# Side-chain swaps in a minibinder against a putative gamma-glutamylcyclotransferase

The target was a putative gamma-glutamylcyclotransferase from Eurotiales.

Target sequence: MGDHILFFYGTLMAPPILHRVIHGHSTPEPWQKDLLTVKPAILHGYRRHRVRYADYPGIIPTSPPPSSTDGNDPTTTGDDGEASVLGTVVWGLTDGDVYRLDRFEGSEYEKRVVRVRVLENHHHHHEGGNRGEAGEIQEVLVDAAETGGSEIKEGEEVEAVTYVWVAGKERLEDAEWDFEAFKRDKMAWWVQADEKDW

Starting binder sequence: MDEITRKLLKKLAKMSPEERDRYIEEHFEEVIAMGLRLVEEYPEASSADYLREALKDYEAGVPEEELKERMKSVVGTLAKRMRLA

The two are predicted to dock like this:
């Protein structure tokens, strides 16, 4: 049983990709799934960007809000100051899993210790819990992205490791990376990778 | 996929990002030629649109330095996919 806790915010949020990296198969055996606990989570103080001309994203810490307060700026929204990143937090990863994840991410990223908040679906409070029998993680992440966070309940804080972009801001777009678009348009080609292709 | 393209892609995928970037800088025409063959082999690949745009711009005379940076990210996607195989 592994004791590593990681936060994923990009392609590794897709279960078939995560399991290919750590287990070698897109559809792991049930006991392989049972070794991991996966929950939706949010990381504050970082912004997720599309990597220019790539399918994967990167996160960087947000800058402090502008210090100008004398009213010269007609647009003083400061929209970068409180950015956040939706993702998954995963318990139960072994040293071997982390080795394979490090090889997959490569040196464009550096591991950093961060604190994330587990997300709860507030629509479940009249039933006393989660739906239980449904795949709720993706629903919570979709709901959070669609509402802009206005109906998100943030729960337990968890210390985790995540992959932070270190390969230069010039390779990042200003635009947010869209996980639903990745799943719809690109994931099939990624998970069909076969040794014979190479 | 032809053997030359396969060998080059495997080589690039095993490099560190720094080694790949240097290879792309130093062997740009070879990398562009690989891109042409990959668009033909993987017409529906997520990278194919980026490759087509880069190749179109290369033929139009866009500065090589800009195209090198774009190819680094495209090759990064291909390398990550190859690691899933």
């Amino acid at each position: 049983m592994g004791d590593h806790i990681l936060f994923f915010y990009g392609t590794l949020m897709a279960p078939p990709i995560l399991h290919r990296v750590i287990h070698g198969h897109s559809t792991p055996e049930p006991w392989q799934k049972d070794l991991l606990t996966v929950k939706p989570a949010i990381l504050h103080g970082y912004r997720r960007h599309r990597v220019r001309y790539a399918d994967y994203p990167g996160i960087i810490p947000t800058s402090p809000p502008p210090s100008s307060t004398d009213g010269n700026d007609p647009t003083t929204t400061g929209d970068d100051g409180e950015a956040s990143v939706l993702g998954t937090v995963v318990w139960g990863l072994t040293d071997g899993d982390v080795y394979r994840l490090d090889r997959f991410e490569g040196s464009e990223y550096e591991k950093r210790v961060v604190r994330v908040r587990v997300l709860e679906n507030h629509h479940h409070h009249h039933e006393g819990g989660n739906r239980g029998e449904a795949g709720e993680i993706q629903e919570v992440l979709v709901d959070a992205a669609e509402t802009g966070g206005s109906e998100i309940k943030e729960g337990e804080e968890v210390e985790a490791v995540t992959y932070v972009w270190v390969a230069g801001k010039e390779r990042l777009e200003d635009a947010e990376w869209d996980f639903e678009a990745f799943k719809r348009d690109k994931m099939a080609w990624w998970v069909q990778a076969d040794e014979k292709d190479w | 996929m032809d053997e030359i393209t396969r060998k080059l892609l495997k080589k690039l995928a095993k490099m560190s990002p720094e080694e790949r970037d240097r290879y792309i800088e130093e062997h740009f025409e070879e990398v562009i030629a690989m891109g042409l063959r990959l668009v033909e082999e993987y017409p529906e690949a997520s990278s194919a649109d980026y490759l087509r745009e880069a190749l179109k711009d290369y033929e139009a005379g866009v500065p090589e330095e800009e195209l090198k940076e774009r190819m680094k990210s495209v090759v990064g996607t291909l390398a990550k996919r190859m690691r899933l195989a």

Every structure and binding outcome described here was predicted by computation rather than measured.

## Round 1: R6→E + A45→M

In the starting binder, R6 on helix 1 lay against target W198, and the loop residue A45 against target W189. The two swaps were predicted to leave the binder holding the target about as tightly as before, so the starting design remained the current lead.

E6 had no lasting contact with the target, while M45 still met W189. Binder R81 lost its salt bridge to target D197, and binder S46 gained contacts with target K186 and W189. These changes may have offset one another, or may each have mattered little.

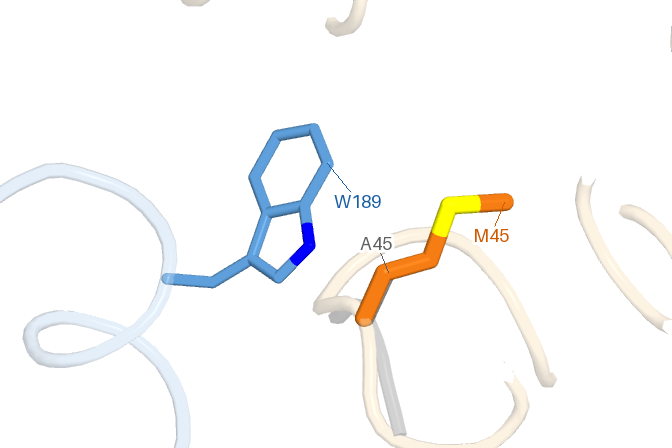
The A45→M swap beside target W189, with the old side chain in gray, the new one in orange and the target in blue. Only one of the repeated predictions is pictured each time, with dashes for its possible hydrogen bonds; the text follows the consensus of the predictions, so the two can differ.

## Round 2: K80→R

Binder K80, on helix 5, rested among target Y56, F104 and W190 and formed a salt bridge with target E105. The variant's predicted affinity sank below that of the current lead, and lysine was kept.

The arginine variant could not be placed with confidence, so its contacts offered no explanation. Since the charge was unchanged, the broader guanidinium group may have fitted poorly among the aromatic rings.

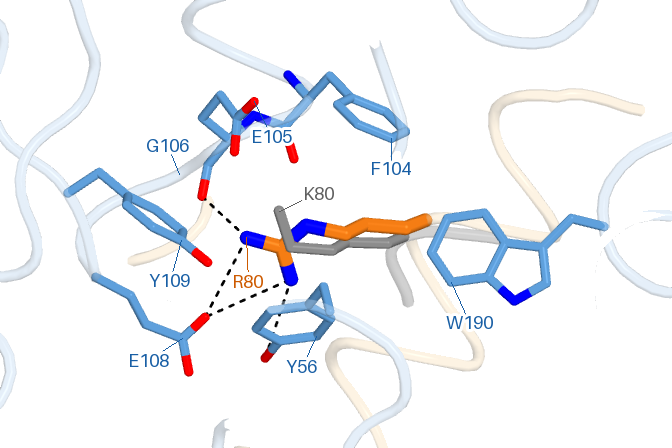
The K80→R swap, with target Y56, F104, E105 and W190 among the surrounding residues.

## Round 3: S73→G + V74→I

On binder helix 5, S73 touched target Y53 and hydrogen-bonded to target R171 and the backbone of R52, while V74 only grazed Y53. The modelled binder came out far tighter than the current lead and replaced it, carrying both swaps forward.

G73 merely brushed the target, but the backbone of I74 formed a hydrogen bond with that of Y53. Binder Y50 gained a hydrogen bond to target R50, and binder R20 a salt bridge to target E108, although it also neared the like charge of R171. Binder R6 and K10 no longer leaned on target W198, and binder E18 lost its bond to target S107. Removing the serine side chain plausibly let the helix settle closer to the Y53 loop, but neither swap was tested alone.

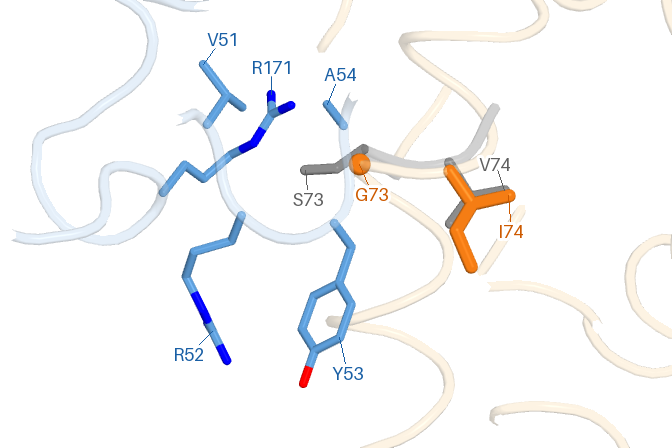
The S73→G + V74→I swaps beside target R52, Y53, A54 and R171.

## Round 4: A45→S + R83→D

Binder A45 sat against target W189, while R83 on helix 5 lay along target F104 and hydrogen-bonded to its backbone. For this pair, computed binding to the target was lower, and neither swap was kept.

S45 scarcely reached W189, and D83 only skimmed target R103. The salt bridge from binder R20 to target E108 was also lost. Aspartate is short and cannot donate a hydrogen bond to a backbone carbonyl as arginine can, which made it the likelier cause, although a share for the serine could not be excluded.

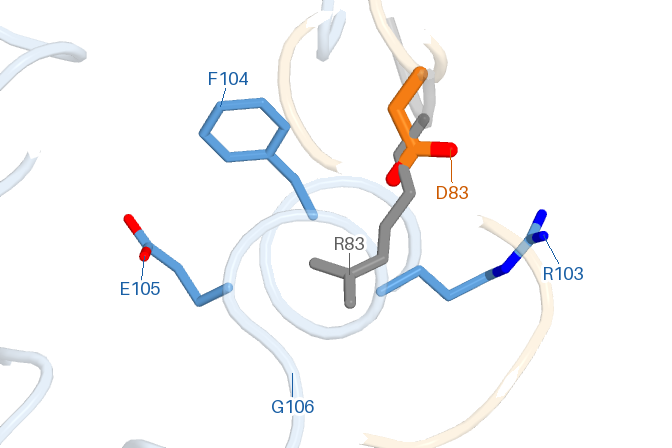
The R83→D swap beside target R103, F104, E105 and G106.

## Round 5: A45→V

This round changed only A45, the binder loop residue resting on target W189. Built into the current lead, the swap was predicted to preserve binding, and the lead stayed as it was.

V45 made only glancing contact with W189, and binder K80 sat less closely against target E105. The added hydrophobic bulk apparently found nothing useful to fill.

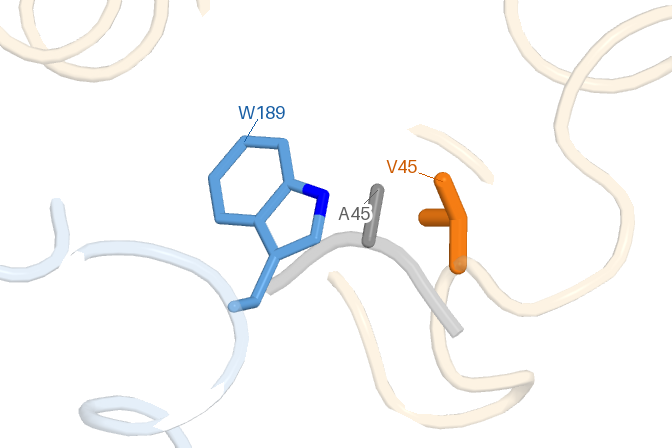
The A45→V swap beside target W189.

## Round 6: S46→L + K80→W

The binder loop residue S46 hydrogen-bonded to target D55 and, through its backbone, to K186, and also touched W189. Binder K80 lay among the target's aromatic rings, paired with E105. Set against the current lead, the variant's predicted affinity came out far behind, and it was discarded.

L46 barely reached target D185 and K186. W80 contacted target T11, Y56, F104 and W190 but could form no salt bridge. Both swaps traded polar interactions for hydrophobic bulk, and either could have contributed to the loss.

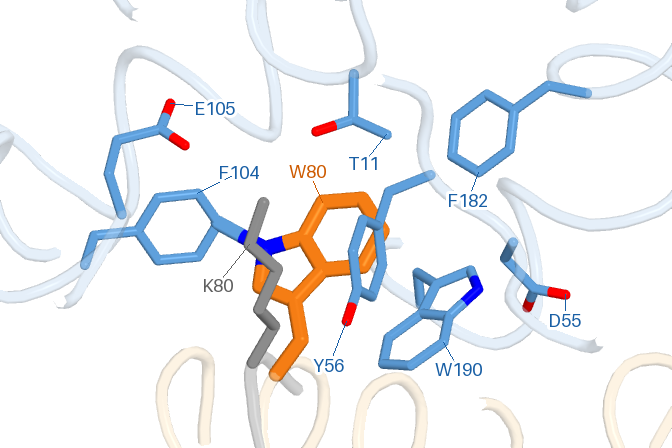
The K80→W swap, with target T11, Y56, F104, E105 and W190 among the residues drawn.

## Round 7: K80→I

Here binder K80, with its aromatic neighbours and its salt bridge to target E105, was replaced alone. The swap was expected to leave the binder holding the target far less tightly, so lysine again stayed.

I80 still touched target Y56, F104 and W190, but not E105, and binder R83 no longer lay along F104. Hydrophobic contact alone thus seemed insufficient. Together with the arginine and tryptophan variants, this suggested a site that needed both a slender chain between the rings and a positive charge at its tip.

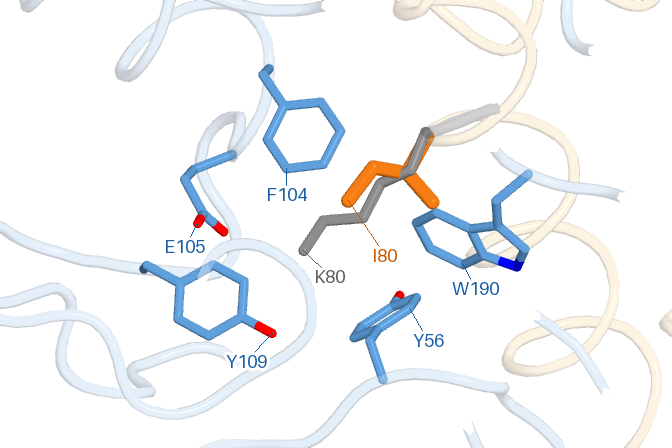
The K80→I swap among target Y56, F104, E105, Y109 and W190.

## Round 8: E44→V + G73→L

The binder loop residue E44 had no stable target contact, while G73 lightly brushed target R52, Y53, A54 and R171. The variant's modelled affinity fell below that of the current lead, and the pair was dropped.

V44 likewise found no partner. L73 pressed against Y53 and R171, while binder P17 and R20 lost their contacts with the target's S107–E108 loop. New bonds from binder K10 and Y42 to target E195 and D197 apparently did not compensate. Bulk at position 73 may have shifted the binder, consistent with round 3, though its effect was not isolated.

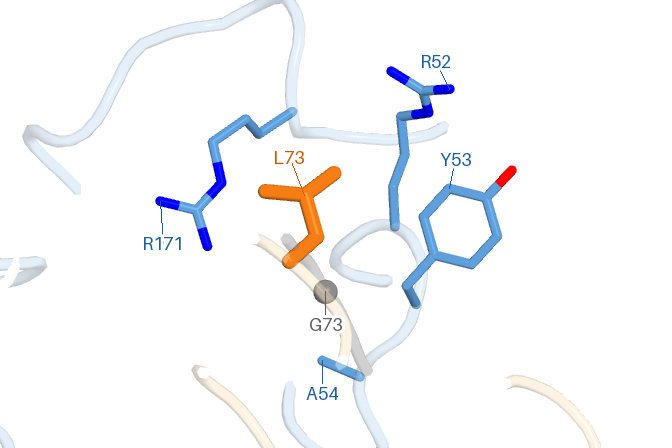
The G73→L swap beside target R52, Y53, A54 and R171.

## Round 9: Y50→F + R81→H

Y50 on binder helix 4 hydrogen-bonded to target R50 and lay against Y53 and A54. R81 on helix 5 contacted target W189, W190 and W198 and bonded to the backbones of W189 and W190. With these swaps, predicted binding was far lower, and the current lead stood.

F50 kept the ring contacts but lacked the hydroxyl for R50. H81 stayed among the tryptophans and hydrogen-bonded to W190, but lost the bond to the W189 backbone. The missing hydroxyl, the shorter reach of histidine, or both could have been responsible.

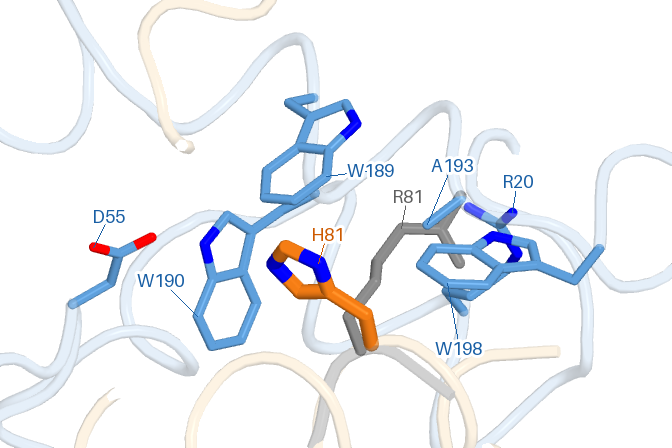
The R81→H swap among target R20, D55, W189, W190, A193 and W198.

## Round 10: P17→W

P17 on binder helix 2 rested against target S107 and E108. Introduced into the current lead, the swap tightened computed binding, and this variant became the new lead.

W17 kept those contacts, extended to target A167 and formed a backbone hydrogen bond to S107. The gain probably reflected the indole covering more of the target's loops. Replacing proline also frees a backbone amide, which may have allowed the new bond.

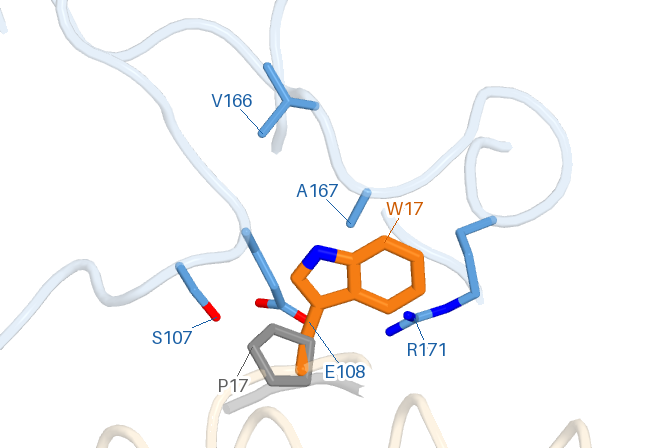
The P17→W swap beside target S107, E108, V166, A167 and R171.

## Round 11: Y42→I + L78→R

Binder Y42, in a loop, and L78, on helix 5, both lay against target W198. Compared with the current lead, the variant came out behind in predicted affinity and was set aside.

I42 had no persistent target contact. R78 touched target W189 and bonded to the backbone of W198, while binder L9 lost its contact with that tryptophan. The swaps appeared to disrupt a hydrophobic cradle around W198, although their separate costs were unknown.

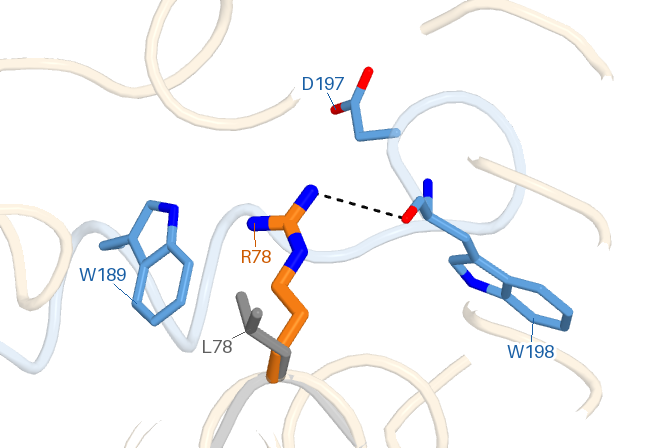
The L78→R swap beside target W189, D197 and W198.

## Round 12: R70→Y

R70 on binder helix 5 lay alongside target Y53. In the prediction, the swap left binding about as tight as before, and it was not carried forward.

Y70 also rested on Y53, suggesting that either flat group could cover this ring. Binder E66 gained a salt bridge to target R52 and a hydrogen bond to Y53, whereas binder L38 and Y42 lost contact with target W198, perhaps cancelling any benefit.

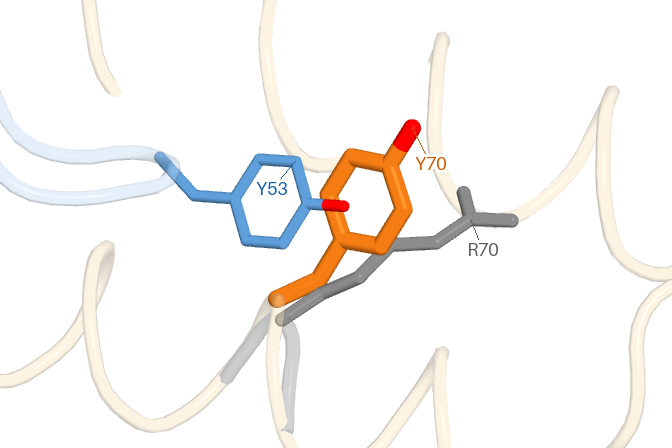
The R70→Y swap beside target Y53.

## Round 13: K72→E

K72 on binder helix 5 made only slight contact with target R171. The variant's expected affinity stayed level with that of the current lead, which was retained.

E72 grazed target R52 and R171 without forming a salt bridge, and binder S47 gained a hydrogen bond to target D55. An acid might seem well suited to nearby arginines, but this position was probably too peripheral for its charge to matter.

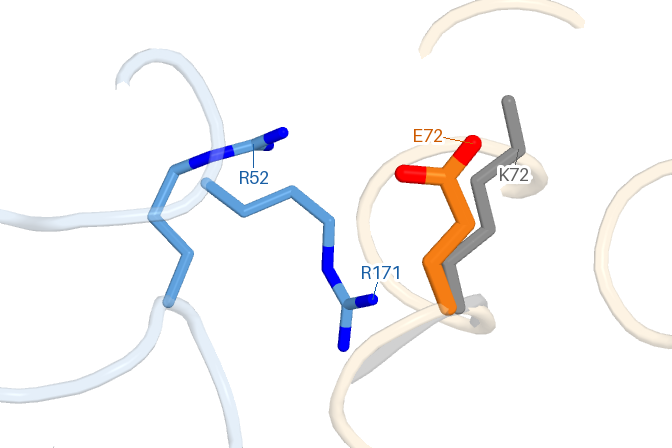
The K72→E swap near target R52 and R171.

## Round 14: S46→Y

Binder S46 linked its loop to target D55 and K186 through hydrogen bonds and touched target W189. The modelled binder was on par with the current lead, so serine remained.

Y46 gave up those bonds but lay against W189. Binder D49 gained a salt bridge to K186 while approaching the like charge of D55. The serine's bonds therefore seemed replaceable, which, with round 7, pointed to K80→W as the likelier source of the loss in round 6.

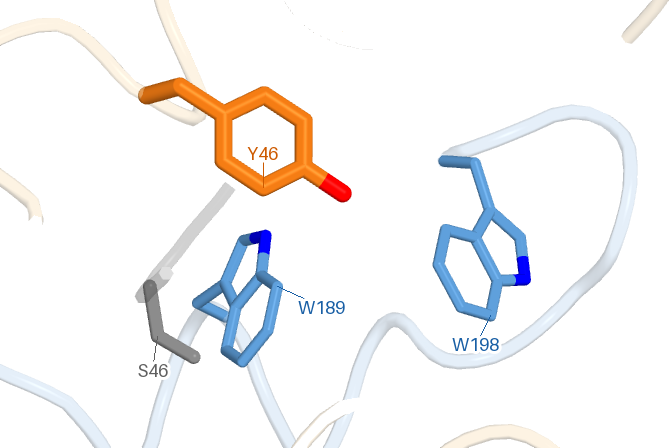
The S46→Y swap near target W189 and W198, with the old binder laid onto the new pose.

## Round 15: T77→R + R81→F

On binder helix 5, T77 touched target D55 and W190 and bonded to the D55 backbone. In the current lead, R81 contacted target W189, A193 and W198 and bonded to the A193 backbone, close to the like charge of target R20. For this pair, predicted binding held steady, and the lead was unchanged.

R77 formed a salt bridge with D55, bonded to the W198 backbone and touched target A54, Y56 and W190. F81 lay against target W189, W190, A193, D197 and W198, with no charge to repel target R20. The new arginine may have made up for polar bonding lost at position 81, but the swaps were not separated.

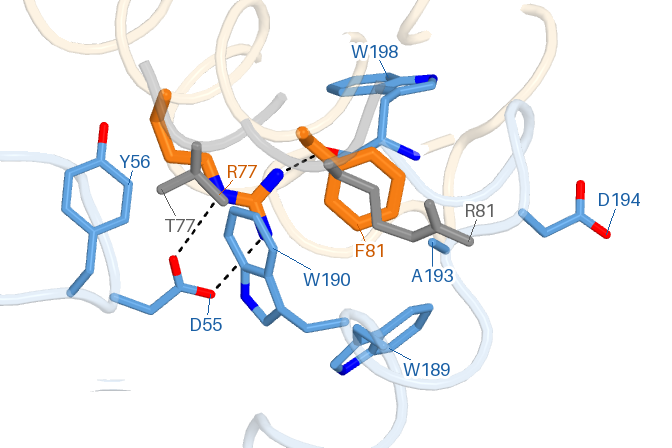
The T77→R + R81→F swaps, with target D55, Y56, W189, W190, A193 and W198 among the residues drawn.

## The best design and what the target favored

The best design overall was that of round 10, which carried P17→W + S73→G + V74→I. It was predicted to bind far more tightly than the starting design, and its interface was modelled with confidence.

Final binder sequence: MDEITRKLLKKLAKMSWEERDRYIEEHFEEVIAMGLRLVEEYPEASSADYLREALKDYEAGVPEEELKERMKGIVGTLAKRMRLA

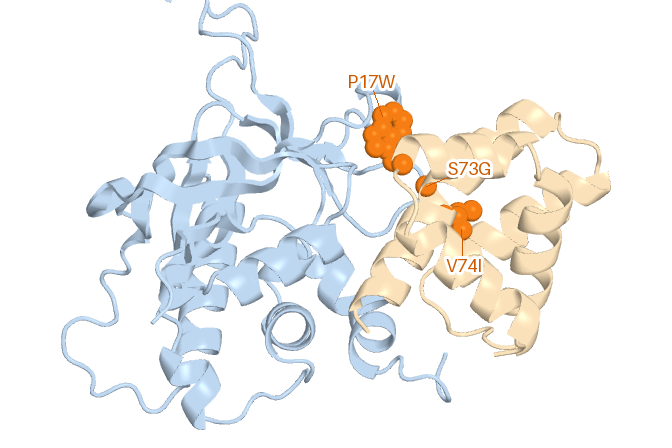
The whole final complex, with the target in pale blue, the binder in pale orange and the side chains that differ from the start as orange spheres.

The predictions favored an interface carried by binder helix 5. The clearest preference was for lysine at position 80, lying among target Y56, F104 and W190 and pairing with E105. Glycine at 73 with isoleucine at 74 suited the target's Y53 loop, and on helix 2, tryptophan at 17 suited target S107, E108 and A167. Paired swaps gave less direct support for keeping binder R83 and Y50 as hydrogen-bonding partners, and binder Y42 and L78 as hydrophobic cover for target W198. Binder positions 77 and 81 accepted either threonine with arginine or arginine with phenylalanine.

Binder positions 6, 45, 46, 70 and 72 each tolerated at least one swap without predicted gain. The predictions argued most firmly against replacing K80, even with arginine. With the caution due to paired swaps, they also disfavored bulk at 73, an acid at 83, phenylalanine at 50 combined with histidine at 81, and stripping hydrophobic contacts from target W198.